Engineer: The target is an OmpA family protein from Planctomycetota: MMRRNLLMVVAGMAVSFSVLGCSNNIETENALLKTENGELRTQYKEATSALQAADDDLSRTRGDLRNEQDRSEALQTALDTRPETINVFENIAGVDVELRDKNLALTVASDLLFNSGSATLKNSAKGTLSNVASALNSTYPNQSIVIMGYTDTDKITKSKFKSNWHLAFDRAWSVRDFLVSKGVNKERIAIESWGPTKPLATKAASRRVDIVVVDD

The starting binder is a nanobody, numbered sequentially along its chain: DVQLVESGGGLVQPGGSLRLSCAASGRTISTQATGWFRQAPGKAREFVVAIGWDGKTDDAVSLEGRFTISRDNAKNTVYLQINSLRPEDTAVYYCASSRGIGYVGQIKPERYSYWGQGTLVTVSS

Backbone model:
């Protein structure tokens, strides 16, 4: 183990201090030391205050973190207690799931299902609707189903349909026909058309088909 | 991981215009739905506008077409152009992106997996 001692050897010419100012030199050094001491005390107080402020910030941040952890845990508990049947539908891409007064409601945007002004299902929509049909048959084999058609509030100008109600009805019918072709019992299904009467915040969200499982 | 960083917020006068940017890193957003939400003090977060994987856009009807979204795939960035600013547009504006391929028509915040920290827009009267 190596010890290093730094010795400062002052080899130099003796600089004679005048003895004439001996008492004045001591008083001057005392005043300088008092000033330096005052400056050090100020710096210490500033550092201590900064440390206290940082500690206070840390305490607040820890409290905020704990509150957010508590909120996250409460949300996870709510998710864990949801009906298992909702989880089956939430995994279907393009389908929004909610409970409406305890009835399961599935919403699919019409733009995913149909071209503009059309009630003919896109081929790309058939995968989504096949998954819906399978989940309905496995989870709700005997419940009544209402398929509801909606549009945005724009007037029809690009299709042969007489009104938004007619378009919404034919779109709901096309969904119904597809679900029946995938094994959903046609006697379980009713159709409603609401046309443009129930718009949502955007036009694309307003154009939709709802599939509502009515708990008997 | 996707990280979204909003910029361009600030203080503006009524009737003015503002352009917000949302730079994405860690993953390209060219096939995601990317949108803007806002939250005024004491109010719920509300949908403003989104752009889907196919470049279609969808905006809140109540905002009367004043809010326009665009995407620059080369810069991995989405922009919000706000015109004819009103005092009620004062809010924190959030950029959000879907996890996978995203379509317009998804207006619920729960359909968006990645969120920025927000940028404040203040419209003085």
């Amino acid at each position: 183990m190596m010890r290093r001692n730094l010795l400062m050897v002052v080899a130099g010419m003796a600089v004679s201090f005048s003895v004439l100012g001996c008492s004045n030199n001591i008083e001057t050094e005392n005043a300088l030391l008092k000033t330096e001491n005052g400056e050090l005390r100020t710096q210490y107080k500033e550092a201590t205050s900064a440390l206290q402020a940082a500690d206070d910030d840390l305490s607040r941040t820890r409290g905020d973190l704990r509150n957010e952890q508590d909120r996250s845990e409460a949300l996870q508990t709510a998710l864990d207690t949801r009906p298992e049947t909702i989880n089956v539908f939430e995994n279907i891409a393009g389908v929004d799931v909610e409970l409406r007064d305890k009835n399961l409601a599935l919403t699919v945007a019409s733009d995913l299902l149909f071209n503009s002004g059309s009630a003919t299902l896109k081929n790309s929509a058939k995968g989504t609707l096949s998954n819906v049909a399978s989940a309905l048959n496995s989870t709700y084999p005997n419940q009544s189903i209402v398929i509801m058609g909606y549009t945005d509030t724009d007037k029809i100008t690009k299709s042969k349909f007489k009104s938004n109600w007619h378009l919404a009805f034919d779109r709901a019918w096309s969904v119904r026909d597809f679900l029946v072709s995938k094994g959903v019992n046609k006697e379980r299904i009713a159709i409603e058309s609401w046309g443009p009467t129930k718009p949502l915040a955007t036009k694309a969200a307003s154009r939709r088909v709802d599939i509502v499982v009515v708990d008997d | 991981d996707v990280q979204l960083v909003e910029s361009g917020g600030g203080l503006v006068q009524p009737g003015g215009s503002l352009r917000l940017s949302c730079a994405a890193s860690g993953r390209t957003i060219s096939t995601q739905a990317t949108g803007w939400f806002r939250q005024a003090p004491g109010k719920a977060r509300e949908f403003v506008v989104a752009i889907g994987w196919d470049g279609k856009t969808d905006d809140a009807v109540s905002l009367e077409g004043r809010f326009t979204i665009s995407r620059d795939n080369a810069k991995n960035t989405v922009y919000l152009q706000i015109n004819s600013l009103r005092p009620e547009d004062t809010a924190v504006y959030y950029c959000a992106s879907s996890r996978g391929i995203g379509y317009v028509g998804q207006i619920k915040p729960e359909r968006y997996s990645y969120w920025g920290q927000g940028t404040l827009v203040t419209v003085s009267s």

Analyst: All structures and changes in binding here are computed, not measured.

Engineer: Take D58H+G105W+R111W. Binder D58 hydrogen-bonds to target T202 and the A204 backbone, G105 grazes target A204 and A205, and R111 salt-bridges target D96. Which should bind more tightly, variant or start?

Analyst: The start, by a wide predicted margin, so it remains the incumbent. The variant has no reliable pose. Trading polar contacts for bulky rings may be responsible, but no swap is isolated.

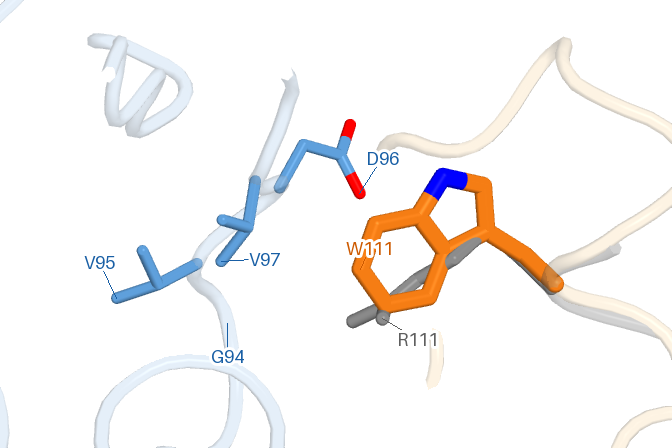
R111W laid onto the earlier pose near target G94 to V97, with the old side chain gray, the new orange and the target blue. Throughout, dashed lines are the polar contacts of just the one model drawn; only those that persist from model to model count as bonds in the text.

Engineer: In CDR3, V104 brushes target A204, and R111 pairs with target D96. Does V104M+R111K do anything to binding?

Analyst: Yes, it strengthens predicted binding and becomes the incumbent. The pose shifts: M104 grazes target A109 and A204, K111 rests against target D96, and binder K108 gains a salt bridge to that aspartate. The rearrangement may help, though neither swap can take sole credit.

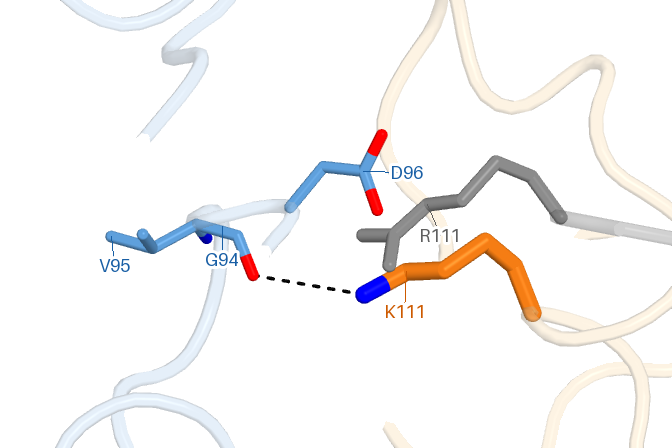
R111K beside target G94, V95 and D96.

Engineer: Binder D59 grazes target A201 and T202, Y103 lies against target A93, G94 and L112, and I107 meets target T202 and A205. Does D59L+Y103H+I107F reduce the hold?

Analyst: Yes, the predicted hold falls sharply, and no dependable pose emerges. Reshaping two packing side chains together may spoil the fit.

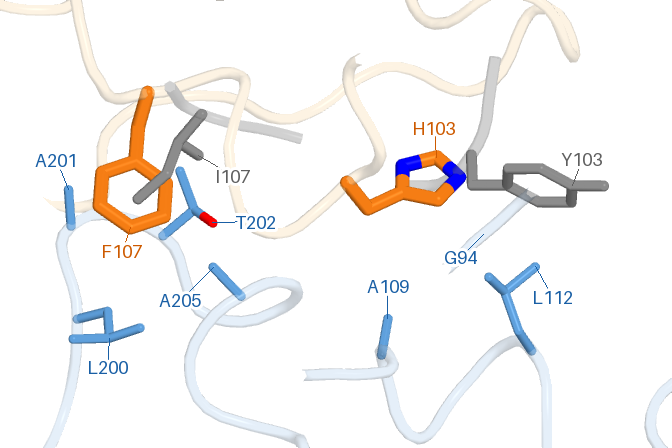
I107F and Y103H with target G94, A109, L112, L200, T202 and A205.

Engineer: D59A alone trims that CDR2 aspartate beside target A201 and T202. Better, worse or tie?

Analyst: Worse, as modelled. Alanine keeps the same faint contacts, while binder Y103 loses target G94. The local contacts don't explain the drop.

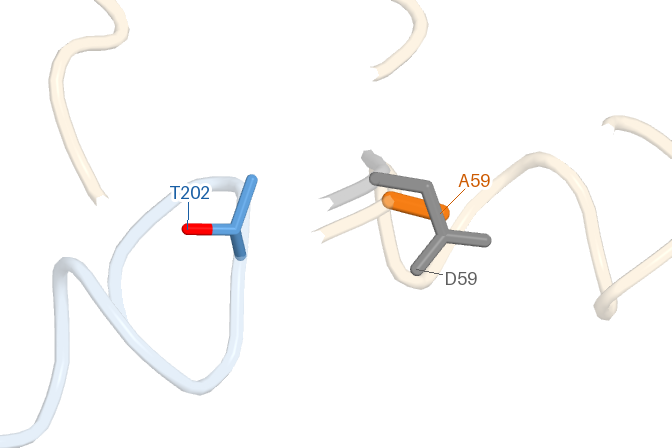
D59A beside target T202.

Engineer: W53, also in CDR2, has no consistent target contact. Where does W53F belong: stronger binder, weaker binder or no change?

Analyst: No change is predicted, and the incumbent keeps W53. Phenylalanine finds no steady partner either, probably because this pose holds it away from the target.

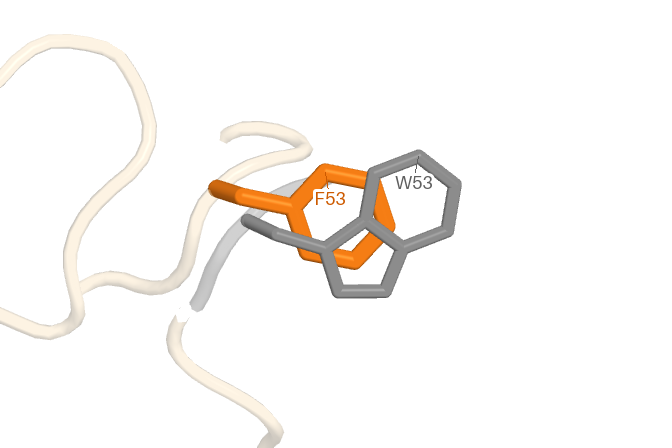
W53F, with no target residue close enough to draw.

Engineer: Binder D58 hydrogen-bonds to and nestles against target T202 and A204. Does D58W damage the interface?

Analyst: Yes, predicted binding suffers badly. Tryptophan still touches target T202, but the hydrogen bonds vanish and the pose moves. Binder Y103 leaves target G94 and L112 for D111, while binder F47 and M104 gain target A201 and D96, respectively. The added packing apparently cannot replace a compact hydrogen-bond acceptor.

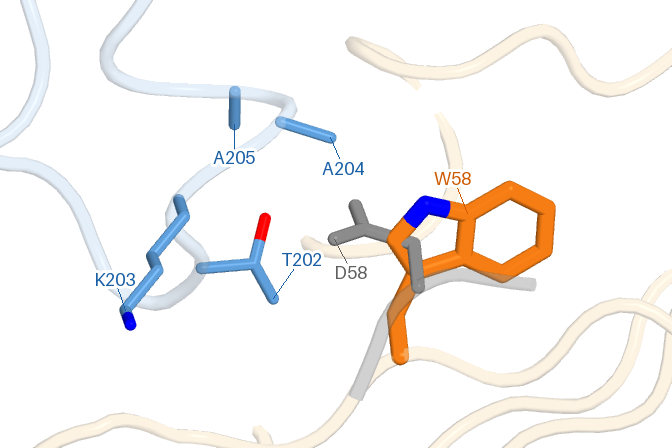
D58W with target T202 to A205.

Engineer: Consider D59L+Y103F+I107V. D59 skims target A201 and T202, Y103 covers target A93, G94 and L112, and I107 touches target T202 and A205. Does the variant or the incumbent bind more tightly?

Analyst: The incumbent is predicted to be far tighter. The variant cannot be placed with confidence, so contacts cannot show whether the lost charge, hydroxyl or bulk matters.

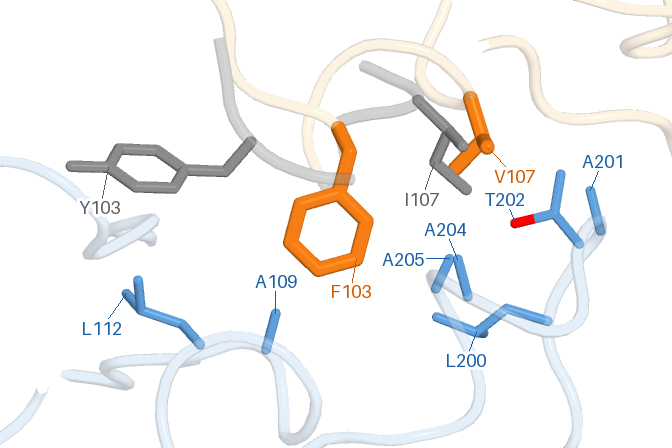
I107V and Y103F with target A109, L112, L200, T202, A204 and A205.

Engineer: I107L just moves a branch in the CDR3 side chain lying against target T202 and A205. Does it affect binding at all?

Analyst: Yes, predicted binding improves, making this the incumbent. L107 keeps those partners and adds target L200 and A201. In the shifted pose, the binder's G102 and Y103 backbones hydrogen-bond to target D96. Y103 trades target G94 and L112 for A109, and binder D58 loses its bond to the target A204 backbone. Leucine's shape seems to let CDR3 settle differently.

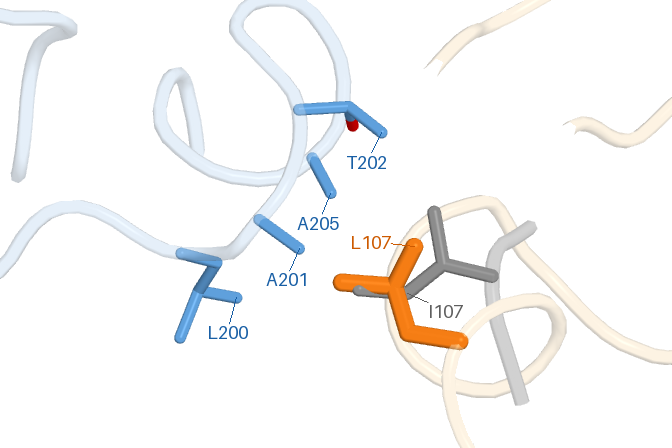
I107L with target L200, A201, T202 and A205.

Engineer: Binder D54 grazes target L112, D58 bonds to target T202 and touches A204, and the G102 backbone bonds to target D96. Does D54R+D58S+G102D loosen the hold?

Analyst: Yes, the computed hold is much weaker, with no trustworthy pose. Serine may be too short to replace D58, and an aspartate at 102 could repel target D96, but the effects can't be separated.

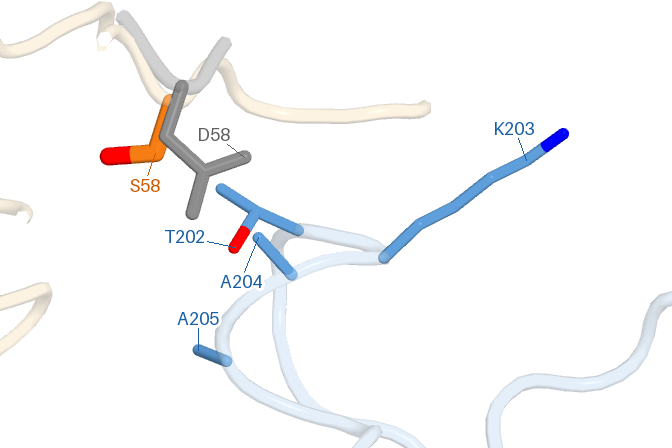
D58S laid onto the earlier pose, with target T202 to A205.

Engineer: Binder W53 and R99 lack steady target contacts, while the G105 backbone bonds to target D96. Is W53F+R99P+G105N better, worse or a tie?

Analyst: Better in the predictions, so all three swaps enter the incumbent. N105 keeps the backbone bond and adds a side-chain hydrogen bond and packing with target D96. F53 now reaches target G94 and L112, while P99 has no steady partner. Asparagine's amide suits a carboxylate, but the credit may be shared, since W53F was neutral only in an earlier pose.

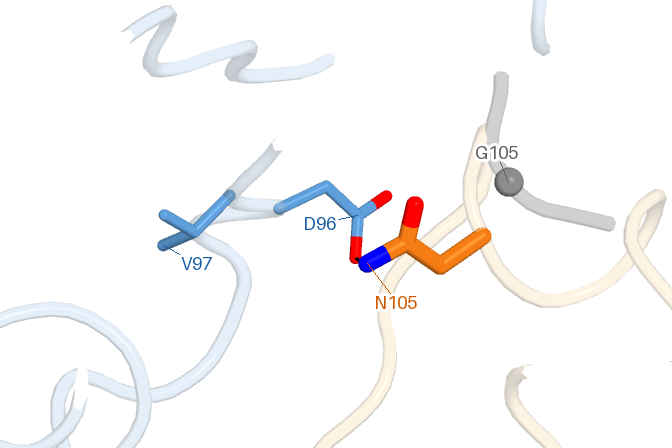
G105N beside target D96 and V97.

Engineer: L107 now sits against target L200 and A205, and L107I restores the original residue. Stronger binder, weaker binder or no change?

Analyst: A much weaker binder is predicted. Isoleucine touches the same residues, so the contacts don't explain it. Both directions of this swap favor leucine, suggesting that branching next to the backbone fits poorly here.

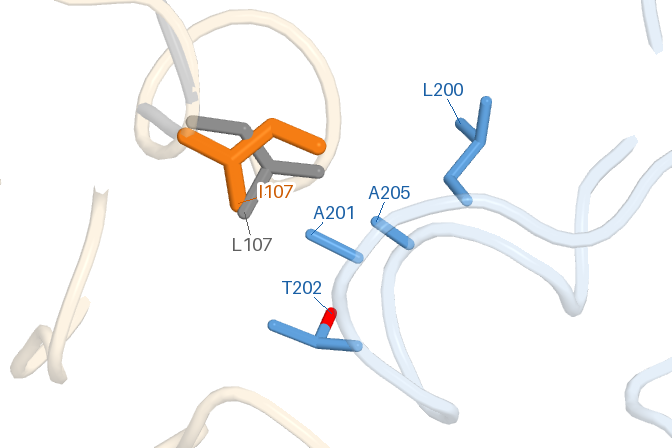
L107I with target L200, A201, T202 and A205, the old binder laid onto the new pose.

Engineer: Binder D59 still only skims target A201 and T202. Does D59L by itself harm the interface?

Analyst: No, predicted binding holds, though the incumbent keeps D59. Leucine makes the same light contacts. The charge looks dispensable, and alanine's earlier loss may reflect size. This hints that the other swaps hurt the triple variants containing D59L, although their background differed.

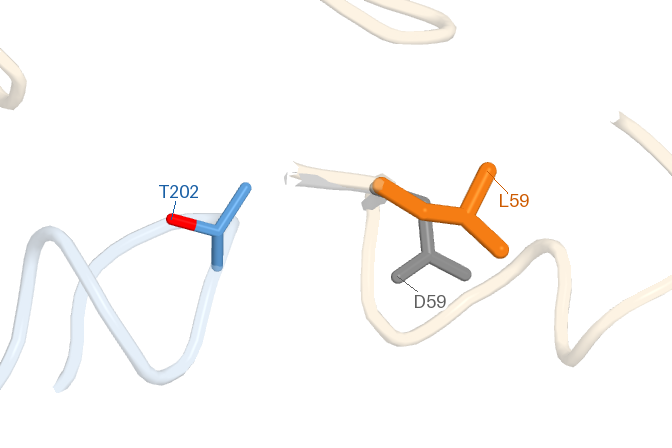
D59L beside target T202.

Engineer: Y103 lies against target A109 and A204, its backbone bonded to target D96. Y103F removes its hydroxyl. Which binds more tightly, variant or incumbent?

Analyst: The incumbent, by a large computed margin. F103 contacts target V108, A109, A204 and A205, and binder M104 gains target A205. However, the backbones at binder 102 and 103 lose their bonds to target D96, and binder F53 leaves target G94 and L112. Tyrosine's polar tip may keep the loop aligned for those bonds.

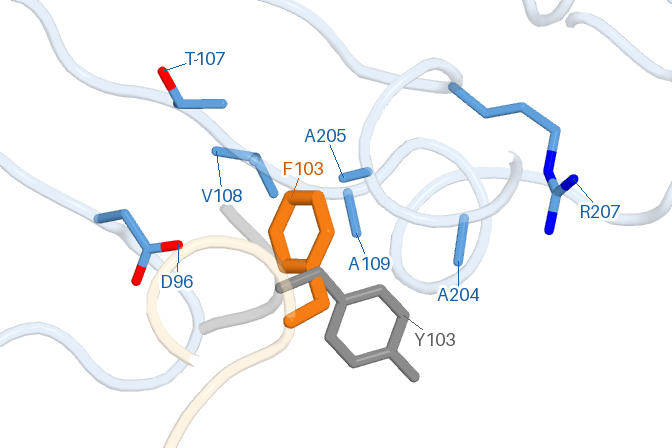
Y103F with target D96, V108, A109, A204, A205 and R207.

Engineer: E110 in CDR3 has no lasting target contact. Does E110S do anything to binding?

Analyst: Not really. It is predicted to be neutral, and the incumbent stands. Serine has no steady partner either, so this position probably contributes little.

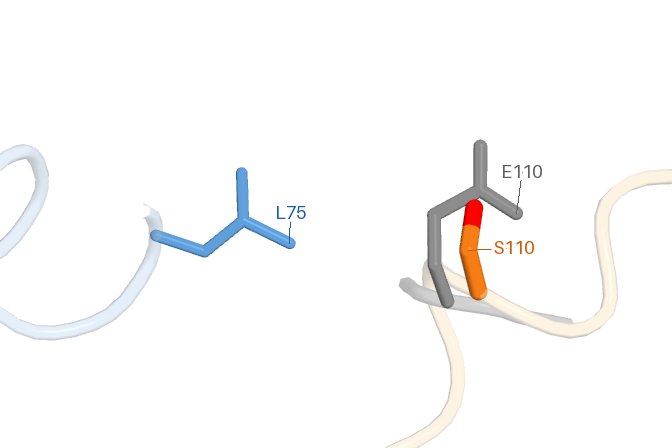
E110S with target L75.

Engineer: Y103K puts a flexible, charged side chain where tyrosine meets target A109 and A204 and makes its backbone bond to target D96. Does that reduce the hold?

Analyst: Yes, the predicted hold is reduced. K103 keeps those contacts and adds target A205. Binder D58 gains bonds to the target A204 and A205 backbones, and L107 gains target A201, but F53 loses target L112. Extra contacts need not mean a better fit. Lysine's polar end may preserve the loop's alignment better than phenylalanine does, while lacking the ring's packing.

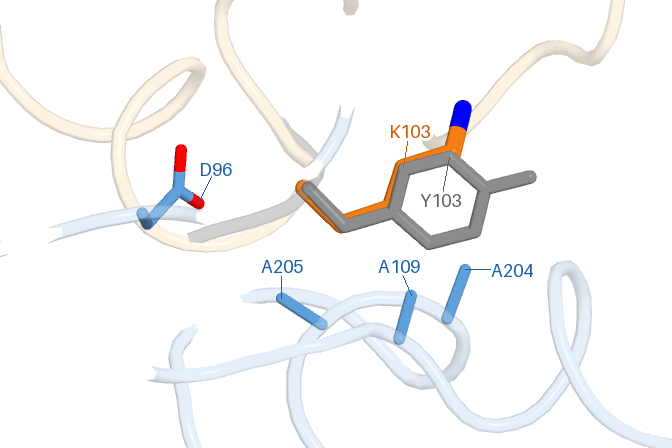
Y103K with target D96, A109, A204 and A205, the old binder laid onto the new pose.

Engineer: Which design is best overall?

Analyst: The one carrying W53F+R99P+V104M+G105N+I107L+R111K, predicted to bind far better than the start, with a confidently modelled interface: DVQLVESGGGLVQPGGSLRLSCAASGRTISTQATGWFRQAPGKAREFVVAIGFDGKTDDAVSLEGRFTISRDNAKNTVYLQINSLRPEDTAVYYCASSPGIGYMNQLKPEKYSYWGQGTLVTVSS

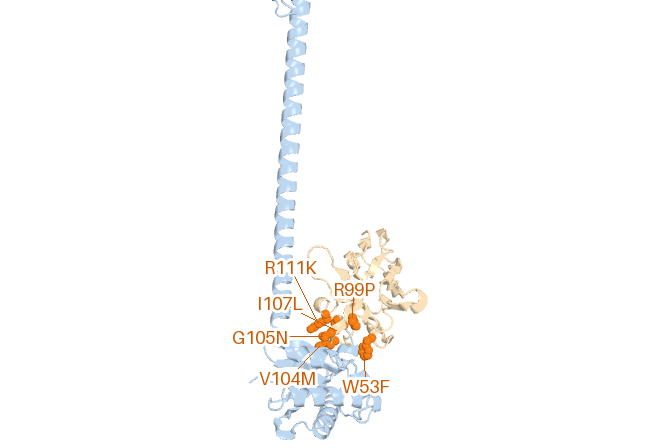
The final complex, with the target pale blue, the binder pale orange and side chains that differ from the start as orange spheres.

Engineer: What does this target want from a binder?

Analyst: The predictions favor a CDR3 whose backbone from 102 to 105 hydrogen-bonds to target D96, supplemented by the N105 amide. They prefer tyrosine at 103, against target A109 and A204, and leucine at 107, against target L200 and A205. Alongside, binder M104 contacts target D96, T107 and L200.

Around target T202, they favor the small hydrogen-bonding D58, with framework F47 and V61 packing beside it and the V61 backbone bonded to target A201. Elsewhere, aromatic binder F53 covers target G94 and L112, while binder K56 and K108 salt-bridge target D111 and E98, respectively, although K56 sits near the like-charged target R207.

Binder position 110 tolerates serine, and 59 tolerates leucine. The predictions argue against alanine at 59, bulk at 58, isoleucine at 107, and phenylalanine or lysine at 103, however conservative some of those swaps look.